The site on this target poses a problem of mixed chemistry. It is built from helices that display greasy leucine and valine side chains among glutamates, arginines and glutamines, so a binder has to cover nonpolar surface without stranding the polar groups beside it. The target is an HTH LysR-type domain-containing protein from Pseudomonadota, possibly just one domain of it, and the binder is a nanobody. All structures and outcomes here are computed, and none has been tested by experiment.

Target sequence: MDTKWLEDFVSLAETRSFSRSAQLRHITQSAFSRRIQSLEAWAGTDLINRSSYPTTLTPAGEVLHAKALELLQSLQSIKSEMKDEHDPKSDNHPA

Starting nanobody: QVQLVESGGGLVQPGRSLRLSCAASGYLLDILTRAWYRQAPGKQRELVASITGDGSTDYADSVKGRFTISRDNGKNTVYLQMNSLKPEDTAVYYCNVRNYNYWGQGTQVTVSS

Structure prediction before any mutation:
């Protein structure tokens, strides 16, 4: 699972449009759709109701959406902590 | 953690203007829909204005033509320009990330002669 797939999912939940979300994420609509499909494969279930217009979330999609932004915030915090473990905020030298 | 801080509230006379700011910190804020709500004494909190990540705006009927929401993604900041203020605009104004339970502490706007 790639965290970019979760970011794409959050964008889709916000815009309810594959085309608008792809524009916001700066990728083609076909690439965006494949990344959403990859997230659904990881989840083991559909997250998006593609038969509805505008696009809506499945019940599983709503569960993921309720936690999605918090998960992304935590991953960014963890990433920052891993850098601080090696160099706690004082390295401004190339070596 | 998403943190939101409102500023720019105050006491102003009717017909005057105020500009509210909502500074935010957190990840992925540039694609999220940001909103202003207000709550007058004894009333429920109501949506005032919202702006999507791609810049589409929506307004409550009571403020259309007088209020303008805008965003500066470089500063993670959303603004509410409030023109032609009326006594009924008196409320605590809150910024929010729509569909999430992230709220600031609010800023008081009082419109009185």
């Amino acid at each position: 699972m790639d965290t970019k797939w979760l970011e794409d999912f959050v964008s889709l939940a916000e815009t309810r449009s594959f085309s608008r979300s792809a524009q916001l994420r700066h990728i083609t609509q076909s690439a965006f759709s494949r990344r959403i499909q990859s997230l659904e494969a990881w989840a083991g279930t559909d997250l998006i109701n593609r038969s509805s217009y505008p696009t809506t979330l499945t019940p599983a999609g709503e569960v993921l959406h309720a936690k999605a932004l918090e998960l992304l915030q935590s991953l960014q915090s963890i990433k920052s902590e891993m850098k601080d473990e090696h160099d706690p905020k004082s390295d401004n030298h190339p070596a | 953690q998403v943190q939101l801080v409102e500023s720019g509230g105050g006491l102003v006379q009717p017909g005057r203007s105020l500009r509210l700011s909502c500074a935010a910190s957190g990840y992925l804020l540039d694609i999220l829909t940001r909103a202003w709500y207000r709550q007058a004494p004894g009333k429920q909190r109501e949506l005032v204005a919202s702006i999507t990540g791609d810049g589409s705006t929506d307004y409550a009927d009571s403020v259309k033509g007088r209020f303008t929401i805008s965003r500066d993604n470089g500063k993670n900041t959303v603004y509410l320009q409030m023109n032609s203020l009326k006594p009924e605009d008196t409320a605590v104004y809150y910024c929010n990330v729509r569909n999430y339970n992230y709220w600031g502490q609010g800023t008081q706007v009082t419109v009185s002669s």

Numbering runs sequentially along each chain and follows no antibody scheme. In the starting model, the nanobody's CDR1 lies across the target's Glu7, Val10, Ser11, Glu14, Leu69 and Leu72. CDR2 reaches the target's Leu24, and CDR3 meets its His65 and Leu69. Every mutation is in the nanobody, and each trial modifies the incumbent, the best design so far.

Trial 1 is Y27F+R98Y+N99S. In CDR1, Tyr27 hydrogen-bonds to the target's Glu7, packs against Glu7, Leu72 and Gln76, and bonds to Gln73 through its backbone. In CDR3, Arg98 grazes the target's Glu14 and Asn99 has no consistent partner. Predicted binding is weaker, and the variant cannot be placed reliably. Losing the tyrosine hydroxyl or the positive charge near Glu14 could be responsible.

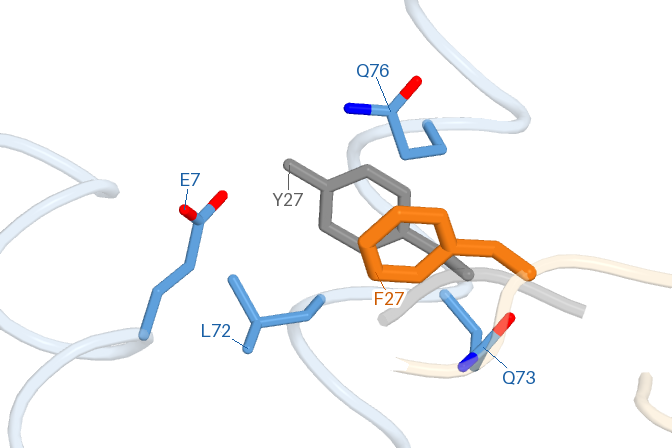
Y27F laid onto the starting pose near Glu7, Leu72, Gln73 and Gln76, with the old side chain gray, the new one orange and target residues blue. Here and below, any dashes link polar atoms that lie close in one sampled model; some don't hold up in repeat predictions, and the text doesn't count them.

Trial 2, L32A+T33R, changes adjacent CDR1 residues. Leu32 rests on the target's Glu14 and Leu69, while Thr33 hydrogen-bonds to Glu14 through both backbone and side chain. The modelled interaction gets much weaker. There is no trustworthy pose to inspect, but alanine probably leaves a gap over Leu69, and arginine, despite its complementary charge, may be too long to reproduce threonine's close bond.

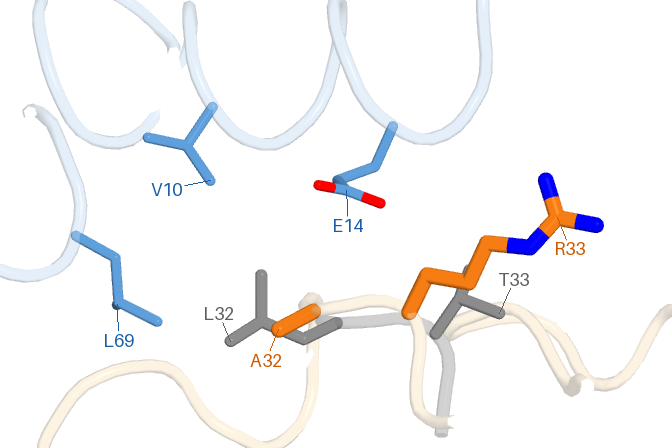
L32A and T33R beside the target's Val10, Glu14 and Leu69.

In trial 3, L32F+R98K puts a ring in place of the leucine on the target's Glu14 and Leu69, and swaps the arginine at the edge of Glu14 for lysine. The variant scores below the incumbent, with an uncertain placement. Both mutations keep the general character of the residue, and nothing here says which is at fault.

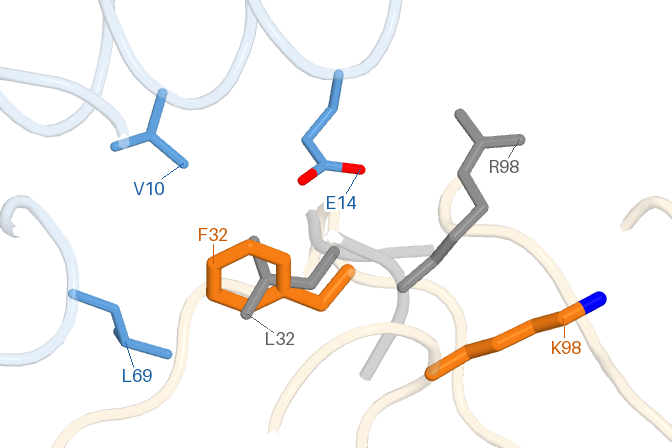
L32F and R98K with the target's Val10, Glu14 and Leu69.

Trial 4 brings L32I+Y100T. Leu32 and CDR3's Tyr100 both touch the target's Leu69, and the tyrosine also hydrogen-bonds to its His65. Predicted binding is reduced, and no dependable pose emerges. Threonine is probably too short to serve both partners, while isoleucine's branch near the backbone may alter the packing.

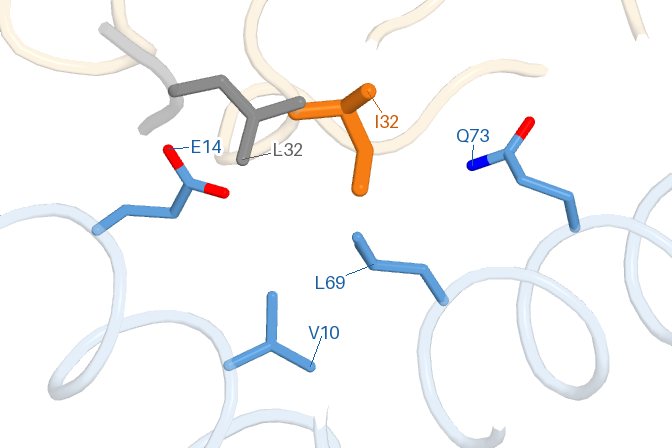
L32I near the target's Val10, Glu14, Leu69 and Gln73.

Trial 5 is I31N+N99D. CDR1's Ile31 lies against the target's Val10 and Ser11, and Asn99 has no stable contact. This variant is inferior by the score, and its position is unresolved. A polar amide is plausibly a poor cover for valine, and the added negative charge may not suit a site bearing glutamates.

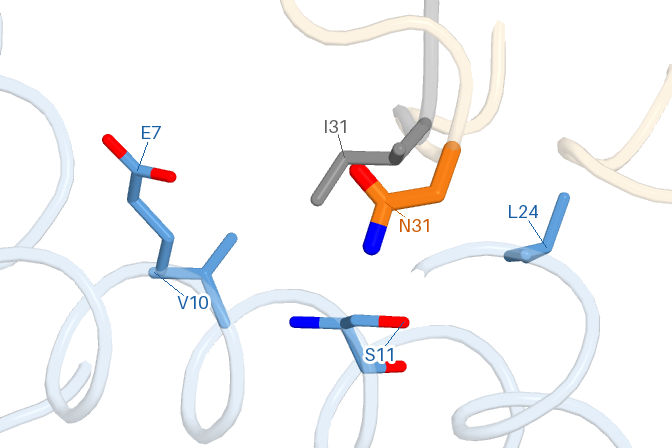
I31N overlaid on the starting pose, with the target's Glu7, Val10, Ser11 and Leu24.

With G26S+L32W, trial 6 adds a side chain to a CDR1 glycine that skims the target's Gln73 and enlarges the leucine on Glu14 and Leu69. Predicted binding is far weaker, and the model cannot settle on an arrangement. Tryptophan may exceed the available room, or the loop may need glycine's conformational freedom.

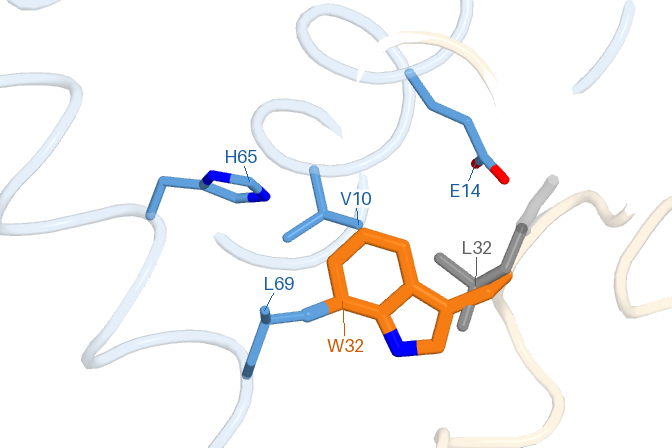
L32W among the target's Val10, Glu14, His65 and Leu69.

Trial 7, T33R+Y102D, replaces the threonine bonded to the target's Glu14 and a CDR3 tyrosine that leans on its Leu69. The modelled interaction gets weaker, leaving no reliable contacts. Arginine at 33 has now appeared in two losing variants, although an aspartate next to an exposed leucine is an equally reasonable suspect.

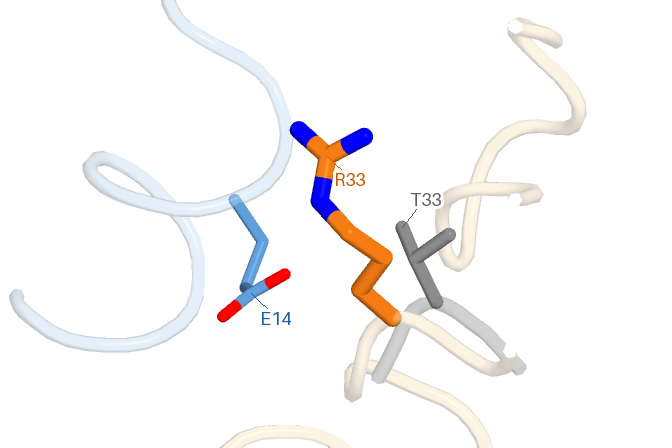
T33R and the target's Glu14.

In trial 8 the mutations are G26Y+D54N. Gly26 only brushes the target's Gln73, and CDR2's Asp54 sits against its Leu24. The pair scores below the incumbent and is not convincingly docked. Tyrosine could strain a turn that suits glycine. Asparagine keeps aspartate's shape but drops its charge, which might matter near the target's arginines.

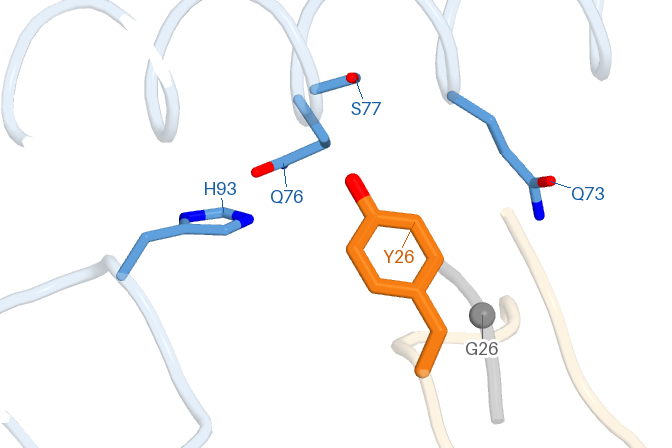
G26Y with the target's Gln73, Gln76, Ser77 and His93.

Trial 9 combines L32I+D54N, altering the CDR1 contact with the target's Glu14 and Leu69 and the CDR2 contact with its Leu24. Predicted binding is greatly reduced. With the pose in doubt, the contacts offer no explanation, but mutations that look conservative on paper can evidently be costly together.

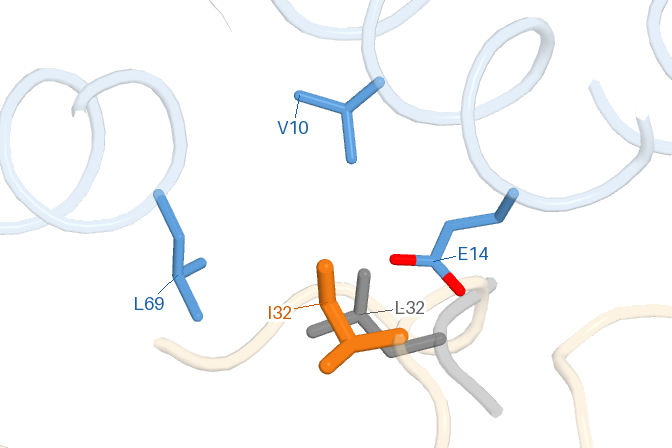
L32I beside the target's Val10, Glu14 and Leu69.

Trial 10, Y100I+Y102W, changes both CDR3 tyrosines on the target's Leu69, including the one bonded to its His65. Predicted binding is weaker, with no well-defined complex. Both replacements are hydrophobic, so greasiness alone seems insufficient: the isoleucine side chain cannot hydrogen-bond, and tryptophan presents a larger ring.

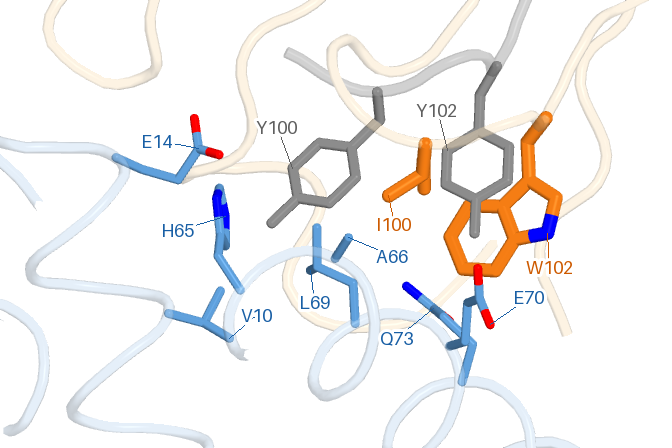
Y100I and Y102W facing target residues that include His65, Ala66, Leu69, Glu70 and Gln73.

Trial 11 is L32P+G53E. Leu32 contacts the target's Glu14 and Leu69, and CDR2's Gly53 just reaches its Leu24. The variant scores far below the incumbent and has no credible pose. Proline may distort the backbone immediately before Thr33, while glutamate would bring a long, charged side chain toward a leucine.

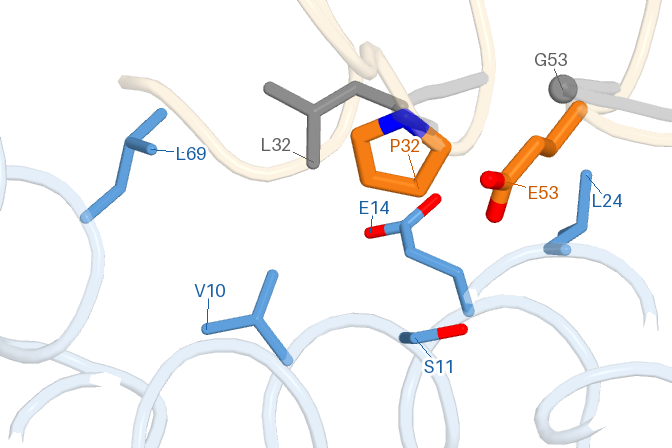
L32P and G53E laid onto the starting pose, near the target's Val10, Ser11, Glu14, Leu24 and Leu69.

In trial 12, G26I+Y102L puts aliphatic residues in place of the glycine near the target's Gln73 and the tyrosine on its Leu69. The result is inferior by the score, and the docking is ambiguous. Every replacement at either position has accompanied a loss, which suggests a preference for the originals without isolating either.

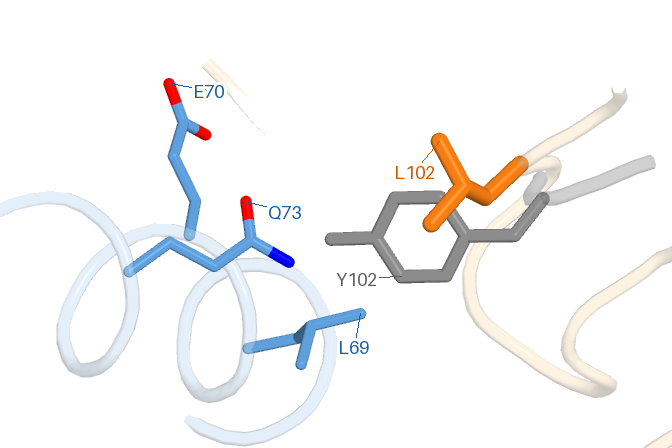
Y102L with the target's Leu69, Glu70 and Gln73.

Trial 13 makes Y27M+G53S+N99R. Tyr27 engages the target's Glu7, Leu72, Gln73 and Gln76, Gly53 lightly touches its Leu24, and Asn99 holds nothing steadily. Predicted binding is reduced, and the new contacts cannot be assigned. Methionine lacks tyrosine's flat face and hydroxyl, which may matter, though the other mutations could contribute.

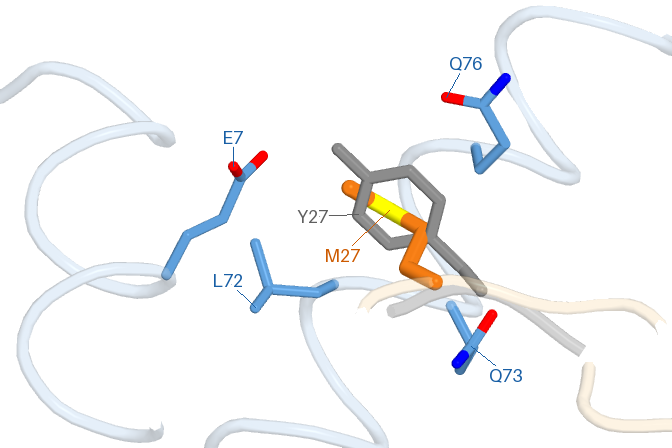
Y27M near the target's Glu7, Leu72, Gln73 and Gln76.

Trial 14, I31N+L32E, puts polar residues where CDR1 covers the target's Val10 and Ser11 and its Glu14 and Leu69. The modelled interaction gets far weaker, and no secure pose is found. The likely cost is twofold: nonpolar cover is lost, and a new carboxylate sits close to that of Glu14.

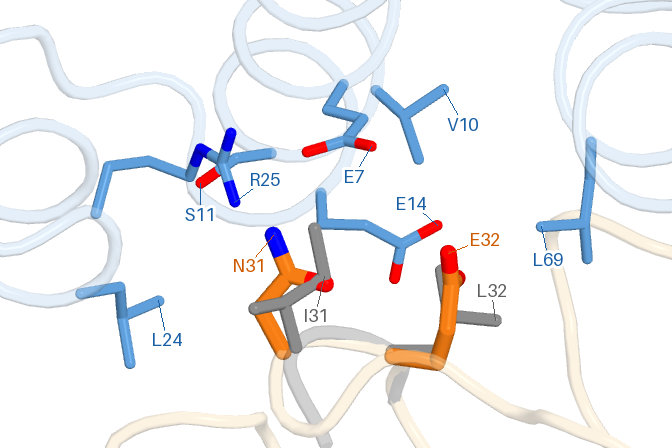
I31N and L32E overlaid on the starting pose, with target residues including Val10, Ser11, Glu14 and Leu69.

Trial 15 pairs I31R+D54G, replacing the isoleucine on the target's Val10 and Ser11 and the aspartate on its Leu24. Predicted binding is much weaker, and the placement is unreliable. Arginine at 31 might be repelled by the target's nearby Arg25, while glycine strips position 54 of both packing surface and charge.

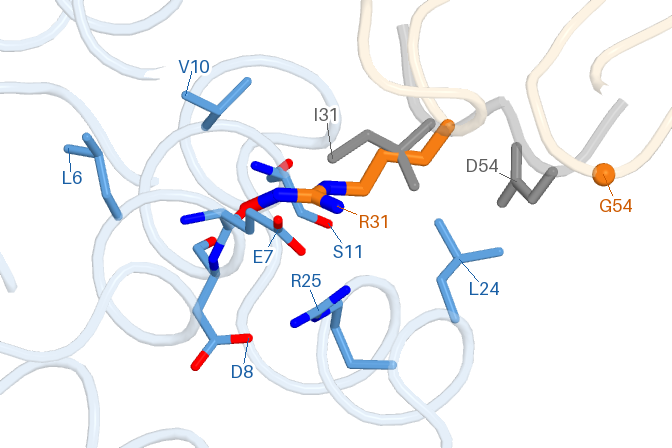
I31R and D54G with target residues including Glu7, Val10, Ser11, Leu24 and Arg25.

Trial 16 is I31L+S56W. Ile31 lies on the target's Val10 and Ser11, and CDR2's Ser56 makes glancing contact with its Arg20. Predicted binding is improved, and this variant becomes the incumbent, carrying both mutations forward. Leu31 now packs against the target's Arg25, while Trp56 still only grazes Arg20. Leucine stays nonpolar but branches farther from the backbone, which may fit this spot better, although the gain cannot be divided between the two mutations.

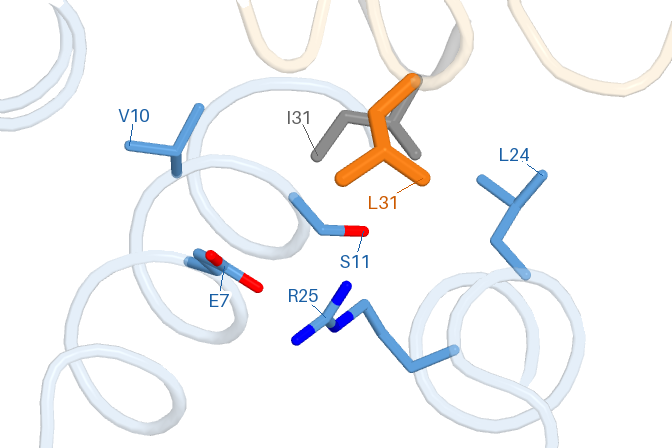
I31L among the target's Glu7, Val10, Ser11, Leu24 and Arg25.

Trial 17 applies L31I+N99L to the new incumbent, where Leu31 rests on the target's Arg25 and Asn99 skims its Glu14. The variant scores below that incumbent and lacks a dependable pose, so Leu31 and Asn99 stay. Because Trp56 is still present, the loss is consistent with a preference for leucine at 31. However, every replacement of Asn99 has also come in a losing variant.

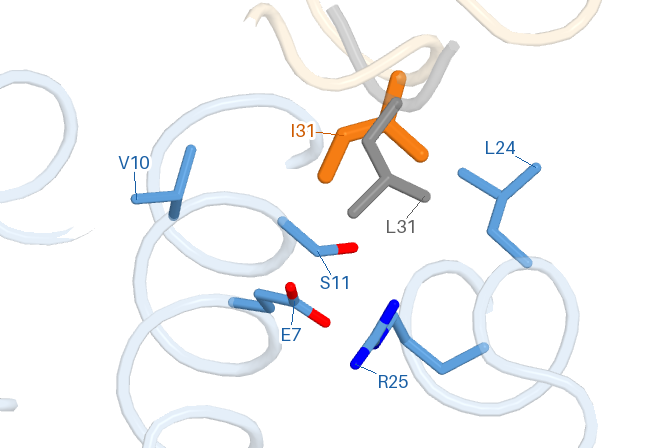
L31I with the target's Glu7, Val10, Ser11, Leu24 and Arg25.

Trial 18 is D30H+L32F+G53A. In the incumbent, CDR1's Asp30 has no consistent partner, Leu32 packs on the target's Leu69, and Gly53 scarcely reaches its Leu24. The modelled interaction gets much stronger, and all three mutations are kept. Phe32 spans the target's Val10, Leu69 and Leu72, Ala53 packs against Leu24, and His30 makes no steady contact.

The surrounding interface shifts too. The nanobody's Val2 and Leu29 gain contact with Leu69, its Leu28 trades Val10 for Leu72, and its Tyr27 loses both the packing and the hydrogen bond to Glu7. Fuller coverage of the nonpolar patch plausibly outweighs those losses. Yet L32F also appeared in the weaker variant of trial 3, alongside R98K and without the other four mutations present here, so the ring cannot take the credit alone.

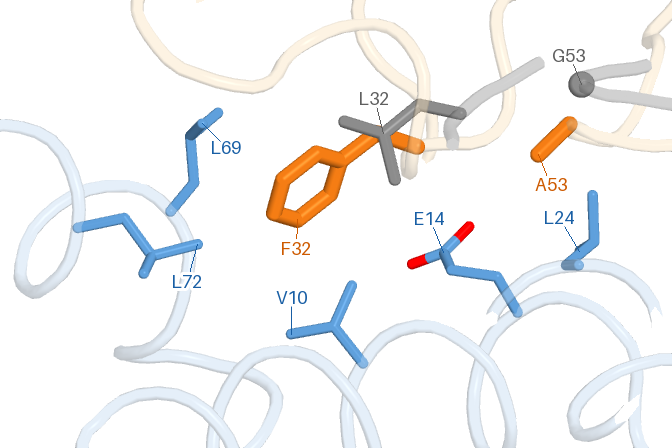
L32F and G53A with the target's Val10, Glu14, Leu24, Leu69 and Leu72.

The best design overall is that of trial 18, carrying D30H+I31L+L32F+G53A+S56W. Its predicted binding is far stronger than that of the starting nanobody, and its interface is modelled with confidence.

Final nanobody: QVQLVESGGGLVQPGRSLRLSCAASGYLLHLFTRAWYRQAPGKQRELVASITADGWTDYADSVKGRFTISRDNGKNTVYLQMNSLKPEDTAVYYCNVRNYNYWGQGTQVTVSS

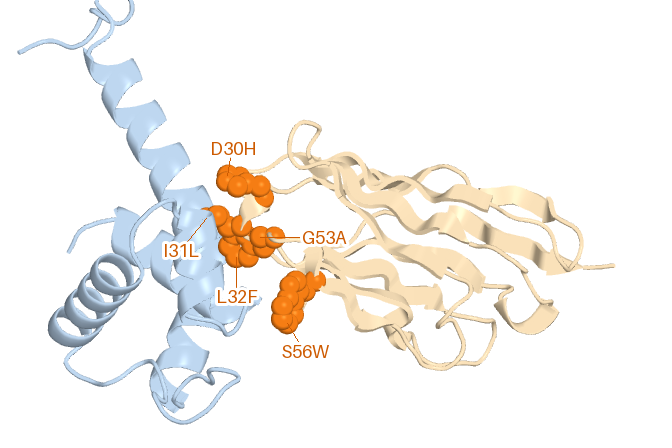
The whole final complex, with the target pale blue, the nanobody pale orange and the side chains that differ from the start as orange spheres.

Above all, the predictions favor nonpolar cover for the target's Val10, Leu69 and Leu72. The nanobody's Phe32 bridges that patch, while Val2, Leu29, Val97, Tyr100 and Tyr102 close around Leu69, and Tyr27 and Leu28 cover Leu72. Leucine is the favored residue at 31, where it ends up against the target's Glu7.

Around that core, they favor well-placed polar groups: Thr33 bonding to the target's Glu14, Tyr100 to the side chain and backbone of His65, and the backbone of Tyr27 to Gln73. In CDR2, the best model has a small Ala53 against the target's Leu24, with Asp54 forming a salt bridge to Arg20 and Trp56 packing on that same arginine.

The predictions disfavor variants with polar or charged residues at 31, arginine at 33, or alanine, isoleucine, proline, glutamate or tryptophan at 32. They also argue for keeping Gly26, Asp54, Arg98, Asn99 and the tyrosines at 27, 100 and 102. Since no mutation was tried alone, these preferences are inferences from combinations, and a residue that appears in a weaker design may still suit the target in different company.